# Reshaping an antibody against a plasmid stabilization protein

The target was a bacterial plasmid stabilization protein: MSQIVWLPDALMDVERLRAFLQEKNPKAAARAGQTLRDGASALAGFPQIGRPMNDGSERRELFLPFGAGAYVLRYRINGDTVVIIRVWHSKEKREA

The starting antibody Fv, numbered sequentially along each chain, was: VH: QVQLVQSGAEVKKPGASVKVSCKGSGYTFTKYAIHWVRQAPGQRLEWIGEISPSSGYTKYNQKFKGRVTLTVDISASTAYMELSSLRSEDTAVYYCARNRRNQGGAIWGQGTLVTVSS VL: DVVMTQSPLSLPVTPGEPASISCRSSQSLSKIYGLSFLNWYLQKPGQSPQLLIYGGSKRASGVPDRFSGSGSGTDFTLKISRVEAEDVGVYYCMQFLQLPPTFGQGTKVEIK

This is the structural model for those sequences.
Amino acid sequence: MSQIVWLPDALMDVERLRAFLQEKNPKAAARAGQTLRDGASALAGFPQIGRPMNDGSERRELFLPFGAGAYVLRYRINGDTVVIIRVWHSKEKREA
Amino acid sequence: QVQLVQSGAEVKKPGASVKVSCKGSGYTFTKYAIHWVRQAPGQRLEWIGEISPSSGYTKYNQKFKGRVTLTVDISASTAYMELSSLRSEDTAVYYCARNRRNQGGAIWGQGTLVTVSS
Amino acid sequence: DVVMTQSPLSLPVTPGEPASISCRSSQSLSKIYGLSFLNWYLQKPGQSPQLLIYGGSKRASGVPDRFSGSGSGTDFTLKISRVEAEDVGVYYCMQFLQLPPTFGQGTKVEIK
């Protein structure tokens, strides 16, 4: 399996997304956490399953269904390493 | 072409150690982990551990805890597996392997027979 | 550890006929998107293992299309639509969802 490395911004994104749910719906926050962990595990086993970003970069995005929307893992592949750059919910404005 | 070439066969006595080498060529050595797998006669394949050359990070099968050490020499593009306190049941062919991008265990060394006998 | 169980352990075949090998895991290997953390390898006599199928159903580079993989959850199958003499050897399934990765016992395919 590929190694997963989370950039600091991605870790901050995960905490922001968890905290958004935690107070009002702790069970959804737990399910969200598991969804993100399952996404990382999928990338460790199958790094190329995410959609290329068609912007000339080597970046990809993996969409993880959750409720009525999705979480988005933005990442790149460096040999046997998957680098998670950012994490968003599909209803957020994603930065370049 | 991508290749993994292993050191030659070894004969050891119980209690000794063995160090098997695995030289990678045809690719950027530091970008891919090296896995070690063994196969005793008539037995299934058994994963020993892996090492990430760029970081030196290792993972081991707990079955071998305390007896196996994985190392790399980046300048020589070579990985090493050292197994200590050898027993007769350690007699096996030892393989190194590397993943091809999304295909786990796609590139294998030729194997190194290690025989442990009194 | 995840236990991998293959059947049959020995499979004598006539060239030109189909063959089927079963692999069962003690835990589900399927996750999101139906991804299966299961590979199939062939070890021909005197050779190192070679990857045949990855991800449960995807053929590795250079593998003939007579080989196919299927299944999900805990049950997986490797099929050879028309066995050729060069297909003899021992076939292994392997899970890589949990450490340590673990292999099945092997299925020895030989010409009868």
């Amino acid at each position: 399996m590929s190694q997963i490395v989370w950039l600091p911004d991605a870790l901050m994104d995960v905490e922001r997304l968890r905290a958004f749910l935690q107070e009002k719906n702790p069970k959804a926050a737990a399910r969200a956490g598991q969804t993100l962990r399952d996404g990382a595990s999928a990338l460790a086993g199958f790094p190329q399953i995410g959609r290329p970003m068609n912007d000339g970069s080597e970046r990809r995005e993996l969409f993880l269904p959750f409720g009525a929307g999705a979480y988005v893992l933005r990442y790149r592949i460096n040999g046997d390493t998957v680098v998670i750059i950012r994490v968003w919910h599909s209803k957020e404005k994603r930065e370049a | 072409q991508v290749q993994l070439v292993q050191s030659g066969a070894e004969v050891k006595k119980p209690g000794a150690s063995v160090k098997v080498s695995c030289k990678g060529s045809g690719y950027t050595f530091t970008k891919y982990a090296i896995h070690w797998v063994r196969q005793a006669p008539g037995q299934r394949l058994e994963w020993i551990g892996e090492i990430s050359p760029s970081s030196g990070y290792t993972k081991y099968n707990q079955k071998f805890k305390g007896r196996v050490t994985l190392t790399v020499d980046i300048s020589a593009s070579t990985a090493y597996m050292e197994l200590s306190s050898l027993r007769s049941e350690d007699t096996a062919v030892y393989y190194c392997a590397r993943n091809r991008r999304n295909q786990g265990g796609a590139i294998w060394g030729q194997g190194t027979l290690v025989t442990v006998s009194s | 550890d995840v236990v991998m169980t293959q059947s049959p352990l020995s499979l004598p075949v006539t060239p030109g006929e189909p063959a089927s090998i079963s692999c069962r895991s003690s835990q589900s290997l399927s996750k999101i998107y139906g991804l299966s953390f299961l590979n199939w390898y062939l070890q021909k006599p005197g050779q190192s293992p070679q990857l045949l199928i990855y991800g449960g159903s995807k053929r590795a580079s250079g593998v003939p299309d007579r080989f196919s993989g299927s299944g999900s959850g805990t049950d997986f199958t490797l099929k050879i639509s028309r066995v050729e003499a060069e297909d003899v050897g021992v076939y292994y399934c392997m899970q890589f969802l949990q450490l340590p990765p673990t292999f099945g016992q092997g299925t020895k395919v030989e010409i009868k």

Every structure and every effect on binding described here was computed, not measured.

## Light-chain CDR1 and CDR3

The first variant changed light-chain Phe37 to Ile and Leu97 to Met. It was predicted to bind less tightly than the starting antibody, which remained the parent sequence. Phe37, in CDR1, had rested against the target's Met1 and Phe46, while Leu97, in CDR3, had no consistent contact. No reliable binding pose emerged, perhaps because isoleucine covers less of that nonpolar surface than an aromatic ring.

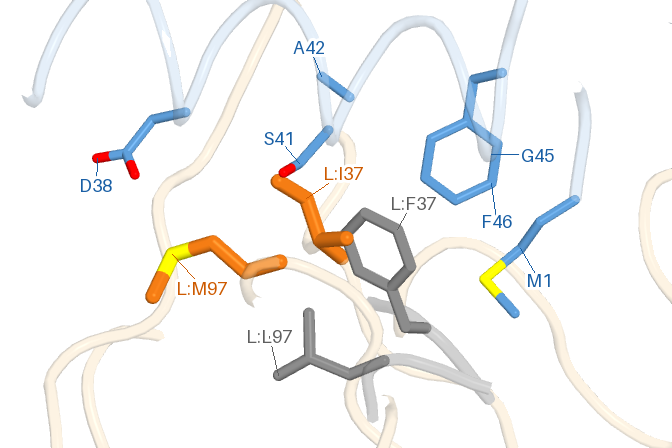
Light-chain Phe37 to Ile and Leu97 to Met, with old side chains in gray, new ones in orange, and target residues, including Met1 and Phe46, in blue. Here and below, any dashes link polar atoms that lie close in one sampled model; the discussion ignores those that don't recur across predictions.

Judged against the parent sequence, light-chain Ile32 to His with Leu35 to Pro, both in CDR1, improved predicted binding, and both were carried forward. Ile32 had lain against the target's Asp38 and Ala42, whereas His32 only grazed Asp38. Pro35 kept leucine's contact with target Phe46 and exchanged Ala42 for Ile49.

Elsewhere, light-chain Tyr54 gained target Phe46 and light-chain Phe96 gained target Gly45, while heavy-chain Lys31 lost target Gly79 and light-chain Tyr33 lost target Ile49. Proline restricts the backbone and may have settled the loop against this nonpolar patch, but neither replacement was tested alone.

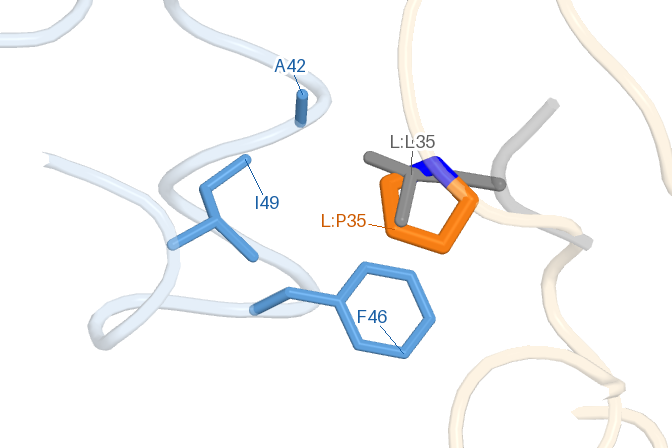
Light-chain Leu35 to Pro beside target Ala42, Phe46 and Ile49.

## The CDR1 loops and their neighbors

With heavy-chain Tyr32 to Leu and light-chain Pro35 to Gln, the antibody was expected to bind far less avidly. Tyr32, in CDR1, had covered the target's Gly79 and Asp80, and Pro35 its Phe46 and Ile49. The variant could not be placed confidently. Losing a broad ring and putting a polar amide on a greasy patch could both have hurt.

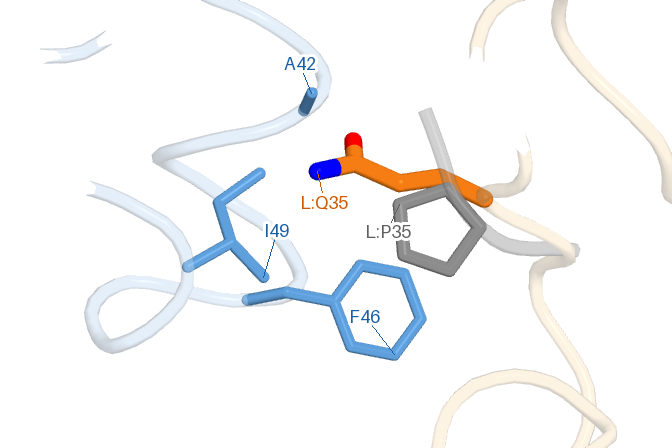
Light-chain Pro35 to Gln, overlaid on the parent pose, near target Phe46 and Ile49.

The variant with light-chain Tyr33 to Phe and Gly55 to Trp was dropped, its predicted binding much worse. Tyr33 had contacted the target's Leu62, Leu64 and Pro65 and hydrogen-bonded to its Phe63 backbone. Gly55, in CDR2, had just brushed target Phe46. The new pose was uncertain, but phenylalanine lacks tyrosine's hydrogen-bonding hydroxyl, and tryptophan may not have fitted in a glycine's space.

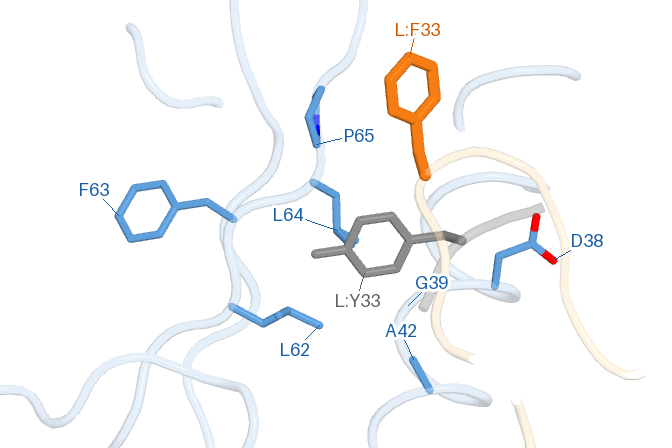
Light-chain Tyr33 to Phe, overlaid on the parent pose, near target Leu62, Phe63, Leu64 and Pro65.

Modelling placed light-chain His32 to Pro with Pro35 to Leu far below the parent sequence. His32 had only skimmed target Asp38, Pro35 had met target Phe46 and Ile49, and no dependable arrangement replaced those contacts. The pair effectively moved the proline three residues earlier, which may have stiffened the loop into an unsuitable shape.

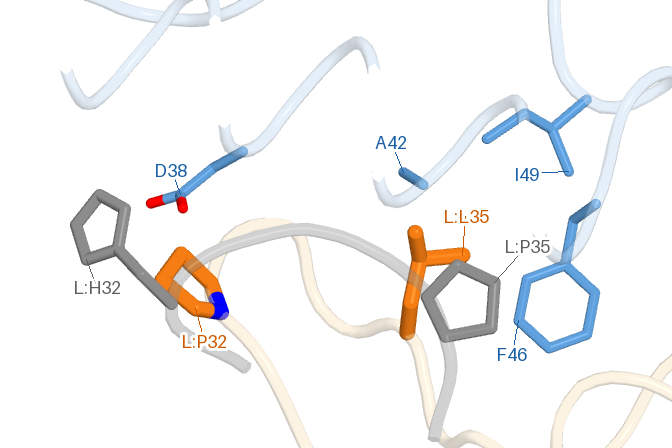
Light-chain His32 to Pro and Pro35 to Leu with target Asp38, Ala42, Phe46 and Ile49.

## Heavy-chain CDR3 and light-chain CDR1

A variant combining heavy-chain Arg101 to Asp with light-chain Pro35 to Leu was predicted to bind less tightly than the parent sequence. Arg101, in CDR3, had formed a salt bridge with target Glu58 and a backbone hydrogen bond to target Gln48. Aspartate could have repelled Glu58, and leucine could have loosened the loop over target Phe46, though no trustworthy pose showed either effect.

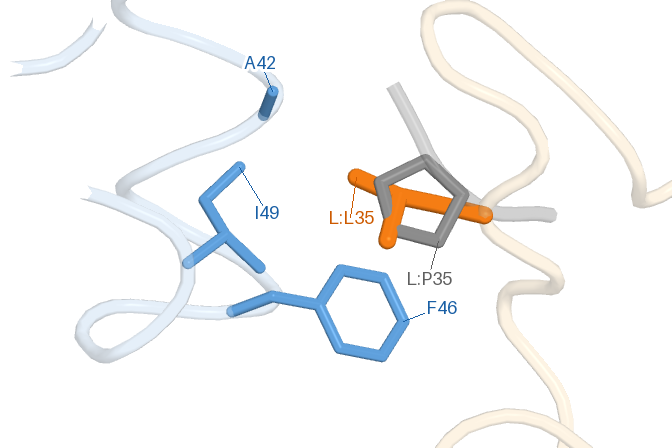
Light-chain Pro35 to Leu beside target Ala42, Phe46 and Ile49.

Relative to the parent sequence, light-chain His32 to Asn with Ser36 to Phe sharply diminished computed binding. The old residues had made only glancing contact, with target Asp38 and Phe46 respectively, and the new ones could not be located reliably. Those contacts did not explain so large a loss.

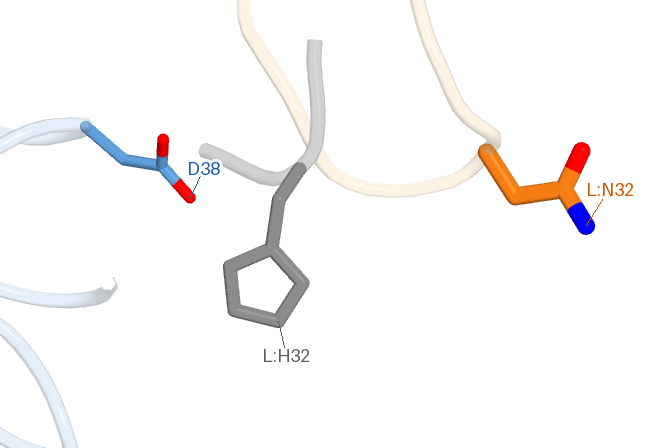
Light-chain His32 to Asn, overlaid on the parent pose, beside target Asp38.

With light-chain Lys31 to Asn and Pro35 to Ile, the antibody was expected to hold the target much more weakly. Lys31 had scarcely reached target Ser41, while Pro35 had sat on target Phe46 and Ile49. The variant found no convincing pose. Isoleucine is also nonpolar, so any harm at position 35 may have come from shape or flexibility.

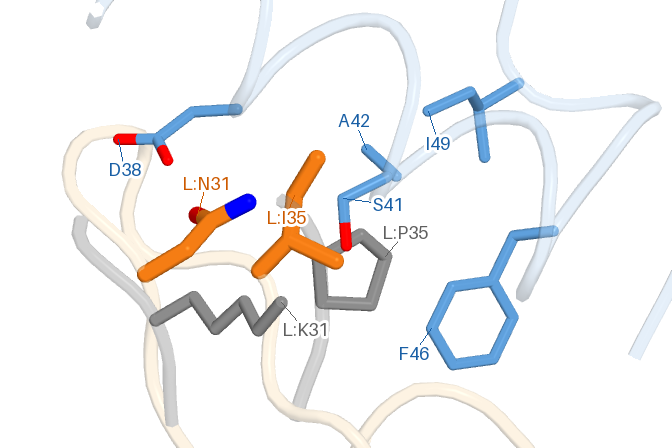
Light-chain Lys31 to Asn and Pro35 to Ile near target Ser41, Phe46 and Ile49.

The variant pairing heavy-chain Gln103 to His with light-chain Pro35 to Trp was set aside, with far poorer predicted binding. Gln103, in CDR3, had only brushed target Gln48. The new contacts were unresolved, but tryptophan may have been too bulky for proline's spot against target Phe46 and Ile49.

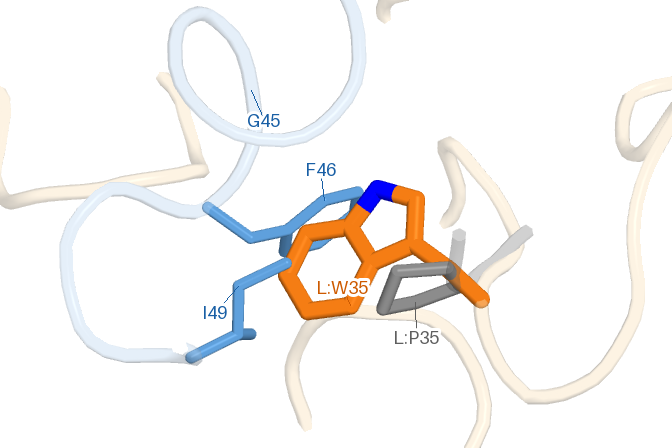
Light-chain Pro35 to Trp, overlaid on the parent pose, near target Gly45, Phe46 and Ile49.

## The CDR1 tyrosines

The calculations put heavy-chain Tyr32 to Arg with light-chain Tyr33 to Leu far below the parent sequence. The first tyrosine had covered target Gly79 and Asp80, and the second had lain along the target's Leu62 to Pro65 stretch. No clear binding mode remained. Neither new side chain offers an aromatic face, and leucine has no hydroxyl for the target's Phe63 backbone, so both sites plausibly suffered.

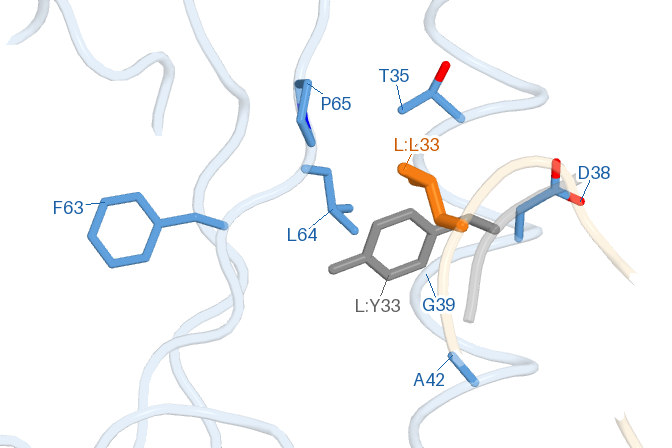
Light-chain Tyr33 to Leu near target Asp38, Phe63, Leu64 and Pro65.

## The CDR3 loops and the surface around target Phe46

The complex carrying heavy-chain Arg101 to Asp and light-chain Pro35 to Ile was predicted to be much weaker than that of the parent sequence. It gave up the arginine paired with target Glu58 and the proline on target Phe46 and Ile49, and its geometry was uncertain. The earlier Asp101 variant, differing only by leucine at light-chain 35, had lost less, hinting that isoleucine's branching near the backbone suited this loop poorly.

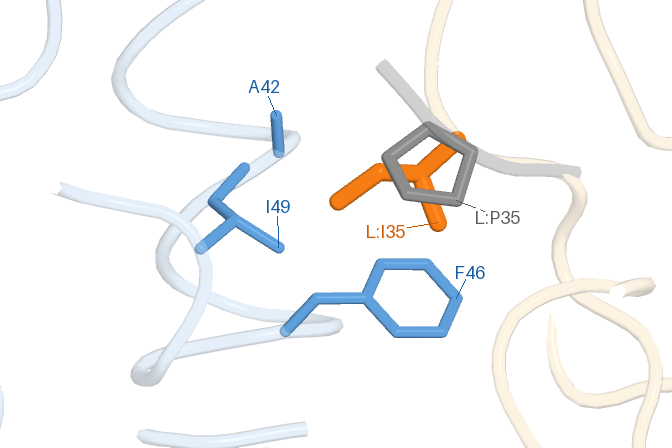
Light-chain Pro35 to Ile, overlaid on the parent pose, near target Ala42, Phe46 and Ile49.

Compared with the parent sequence, heavy-chain Arg101 to Phe with light-chain Phe96 to Tyr greatly reduced modelled binding. Phe96, in CDR3, had nestled against the target's Met1, Gly45 and Phe46, where an added hydroxyl might have lacked a partner. Phenylalanine at 101 could not keep the salt bridge to target Glu58. Without a reliable pose, both explanations remained tentative.

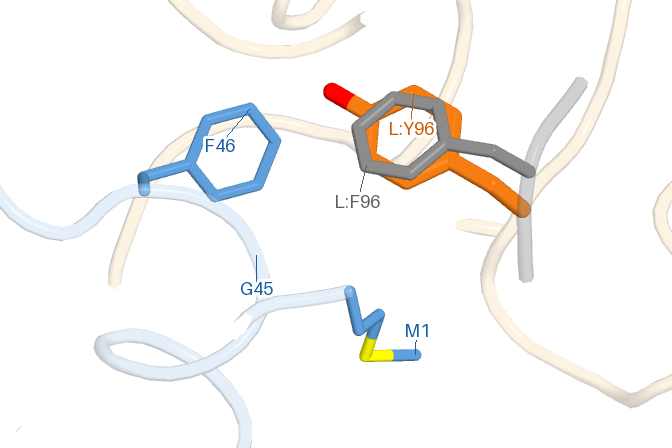
Light-chain Phe96 to Tyr beside target Met1, Gly45 and Phe46.

With heavy-chain Asn99 to Tyr and light-chain Gly55 to Trp, the antibody was expected to bind far less avidly. Asn99 had lightly touched target Asp80, and Gly55 target Phe46. The variant had no well-defined placement. Both replacements added considerable bulk, so crowding was a reasonable guess, consistent with the other Trp55 variant.

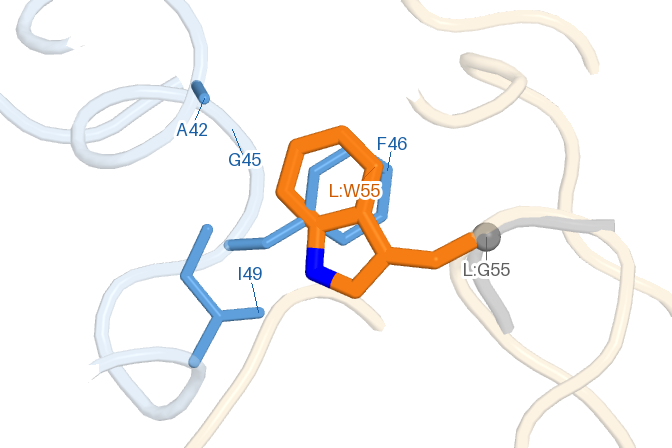
Light-chain Gly55 to Trp, overlaid on the parent pose, near target Gly45, Phe46 and Ile49.

The variant with heavy-chain Asn102 to Gly and light-chain Pro35 to Ile was discarded for much weaker predicted binding. Asn102 had made marginal contact with target Gln48, and Pro35 had leaned on target Phe46 and Ile49. Adding a glycine and removing a proline may have made both loops too mobile, although the modelled complex was too uncertain to tell.

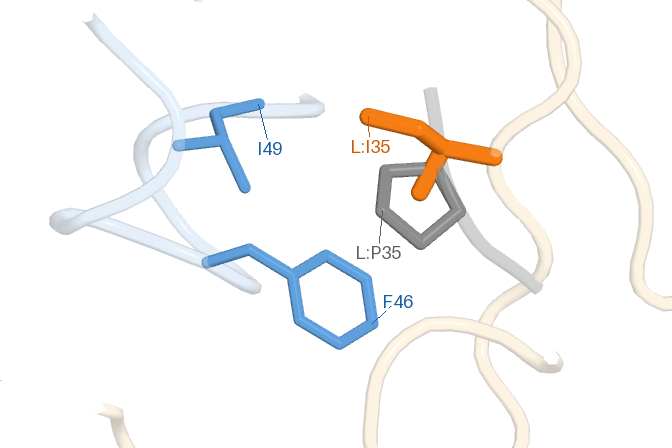
Light-chain Pro35 to Ile beside target Phe46 and Ile49.

## Light-chain CDR1 and the heavy-chain loops

Predicted binding for heavy-chain Ala33 to His with light-chain Pro35 to Tyr fell far below that of the parent sequence. Ala33, in CDR1, had hydrogen-bonded through its backbone to target Asp80. No credible pose was found. Histidine could have pushed that backbone away, while tyrosine could have overfilled proline's place on target Phe46 and Ile49.

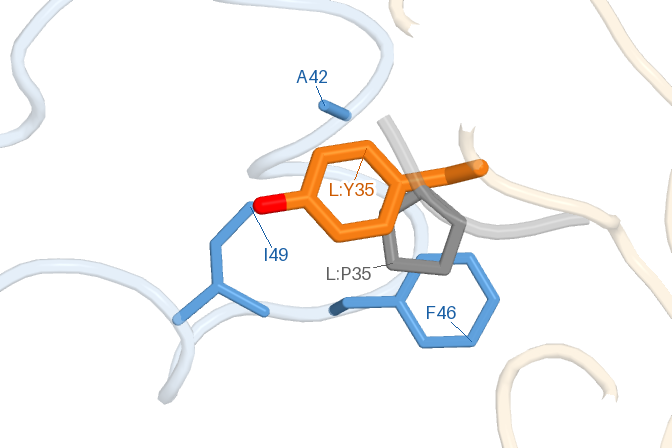
Light-chain Pro35 to Tyr, overlaid on the parent pose, near target Ala42, Phe46 and Ile49.

A variant with light-chain Lys31 to Gln and Ser36 to Thr was computed to bind far less tightly than the parent sequence. Lys31 had only grazed target Ser41, and Ser36 target Phe46, and their successors could not be positioned with confidence. Such faint contacts left the large effect of these mild replacements unexplained.

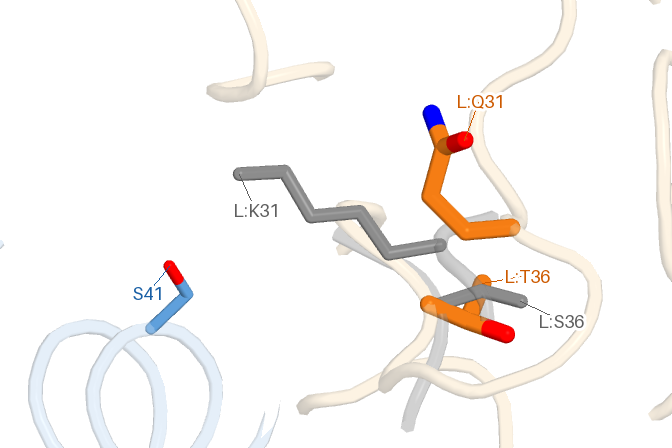
Light-chain Lys31 to Gln and Ser36 to Thr, overlaid on the parent pose, with target Ser41.

Judged against the parent sequence, heavy-chain Arg101 to Thr with light-chain Phe37 to Tyr greatly improved predicted binding, and both were kept. Thr101 gave up arginine's bonds to target Glu58 and Gln48 and instead tucked against target Ile77 and Gly79. Tyr37 preserved the ring's contacts with target Met1 and Phe46. Heavy-chain Lys31 also gained target Asn78, and light-chain Tyr33 gained target Asp38 and Gly39.

The smaller threonine may have let the antibody sit closer, though the credit could not be divided between the replacements. The salt bridge was evidently dispensable here, so its loss alone need not explain the Asp101 and Phe101 variants, each of which carried a second replacement.

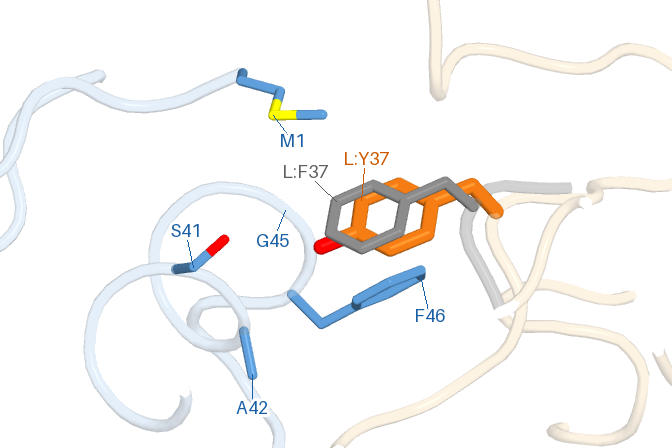
Light-chain Phe37 to Tyr near target Met1, Gly45 and Phe46.

## The whole interface

The best design combined heavy-chain Arg101 to Thr with light-chain Ile32 to His, Leu35 to Pro and Phe37 to Tyr. It was predicted to bind far better than the starting antibody, with moderate confidence in the modelled interface.

Its sequence was: VH: QVQLVQSGAEVKKPGASVKVSCKGSGYTFTKYAIHWVRQAPGQRLEWIGEISPSSGYTKYNQKFKGRVTLTVDISASTAYMELSSLRSEDTAVYYCARNRTNQGGAIWGQGTLVTVSS VL: DVVMTQSPLSLPVTPGEPASISCRSSQSLSKHYGPSYLNWYLQKPGQSPQLLIYGGSKRASGVPDRFSGSGSGTDFTLKISRVEAEDVGVYYCMQFLQLPPTFGQGTKVEIK

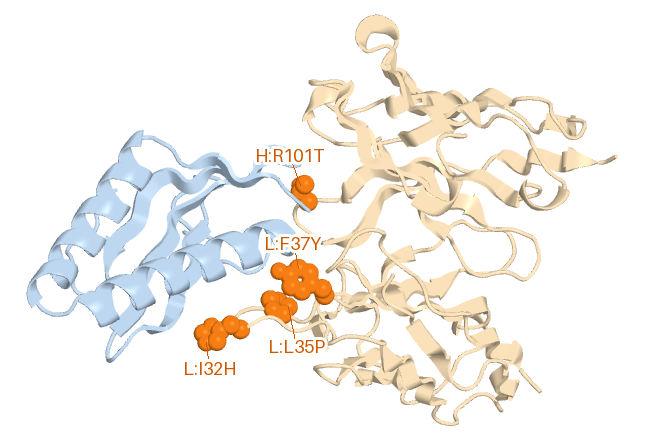
The final complex, with the target in pale blue, the antibody in pale orange and the side chains that differ from the start as orange spheres.

The predictions favored surrounding the target's Phe46 with rings: light-chain Pro35, Tyr37, Tyr54 and Phe96. Between them, these also reached target Met1, Gly45, Gln48 and Ile49. Light-chain Tyr33 covered target Asp38, Gly39, Ala42 and Leu64, while light-chain Lys31 hydrogen-bonded to target Ser41 and light-chain Lys58 lay against target Ile49.

Along the target's Ile77 to Asp80 stretch, they favored an aromatic residue at heavy-chain 32, a compact threonine at heavy-chain 101, and backbone hydrogen bonds from heavy-chain Lys31 and Ala33 to target Asp80.

They disfavored every variant that replaced light-chain Pro35, removed a contacting aromatic ring, put tryptophan at light-chain 55, or altered light-chain Lys31 or Ser36. Because replacements always came in pairs, these were preferences for combinations, and a less certain guide to any single residue.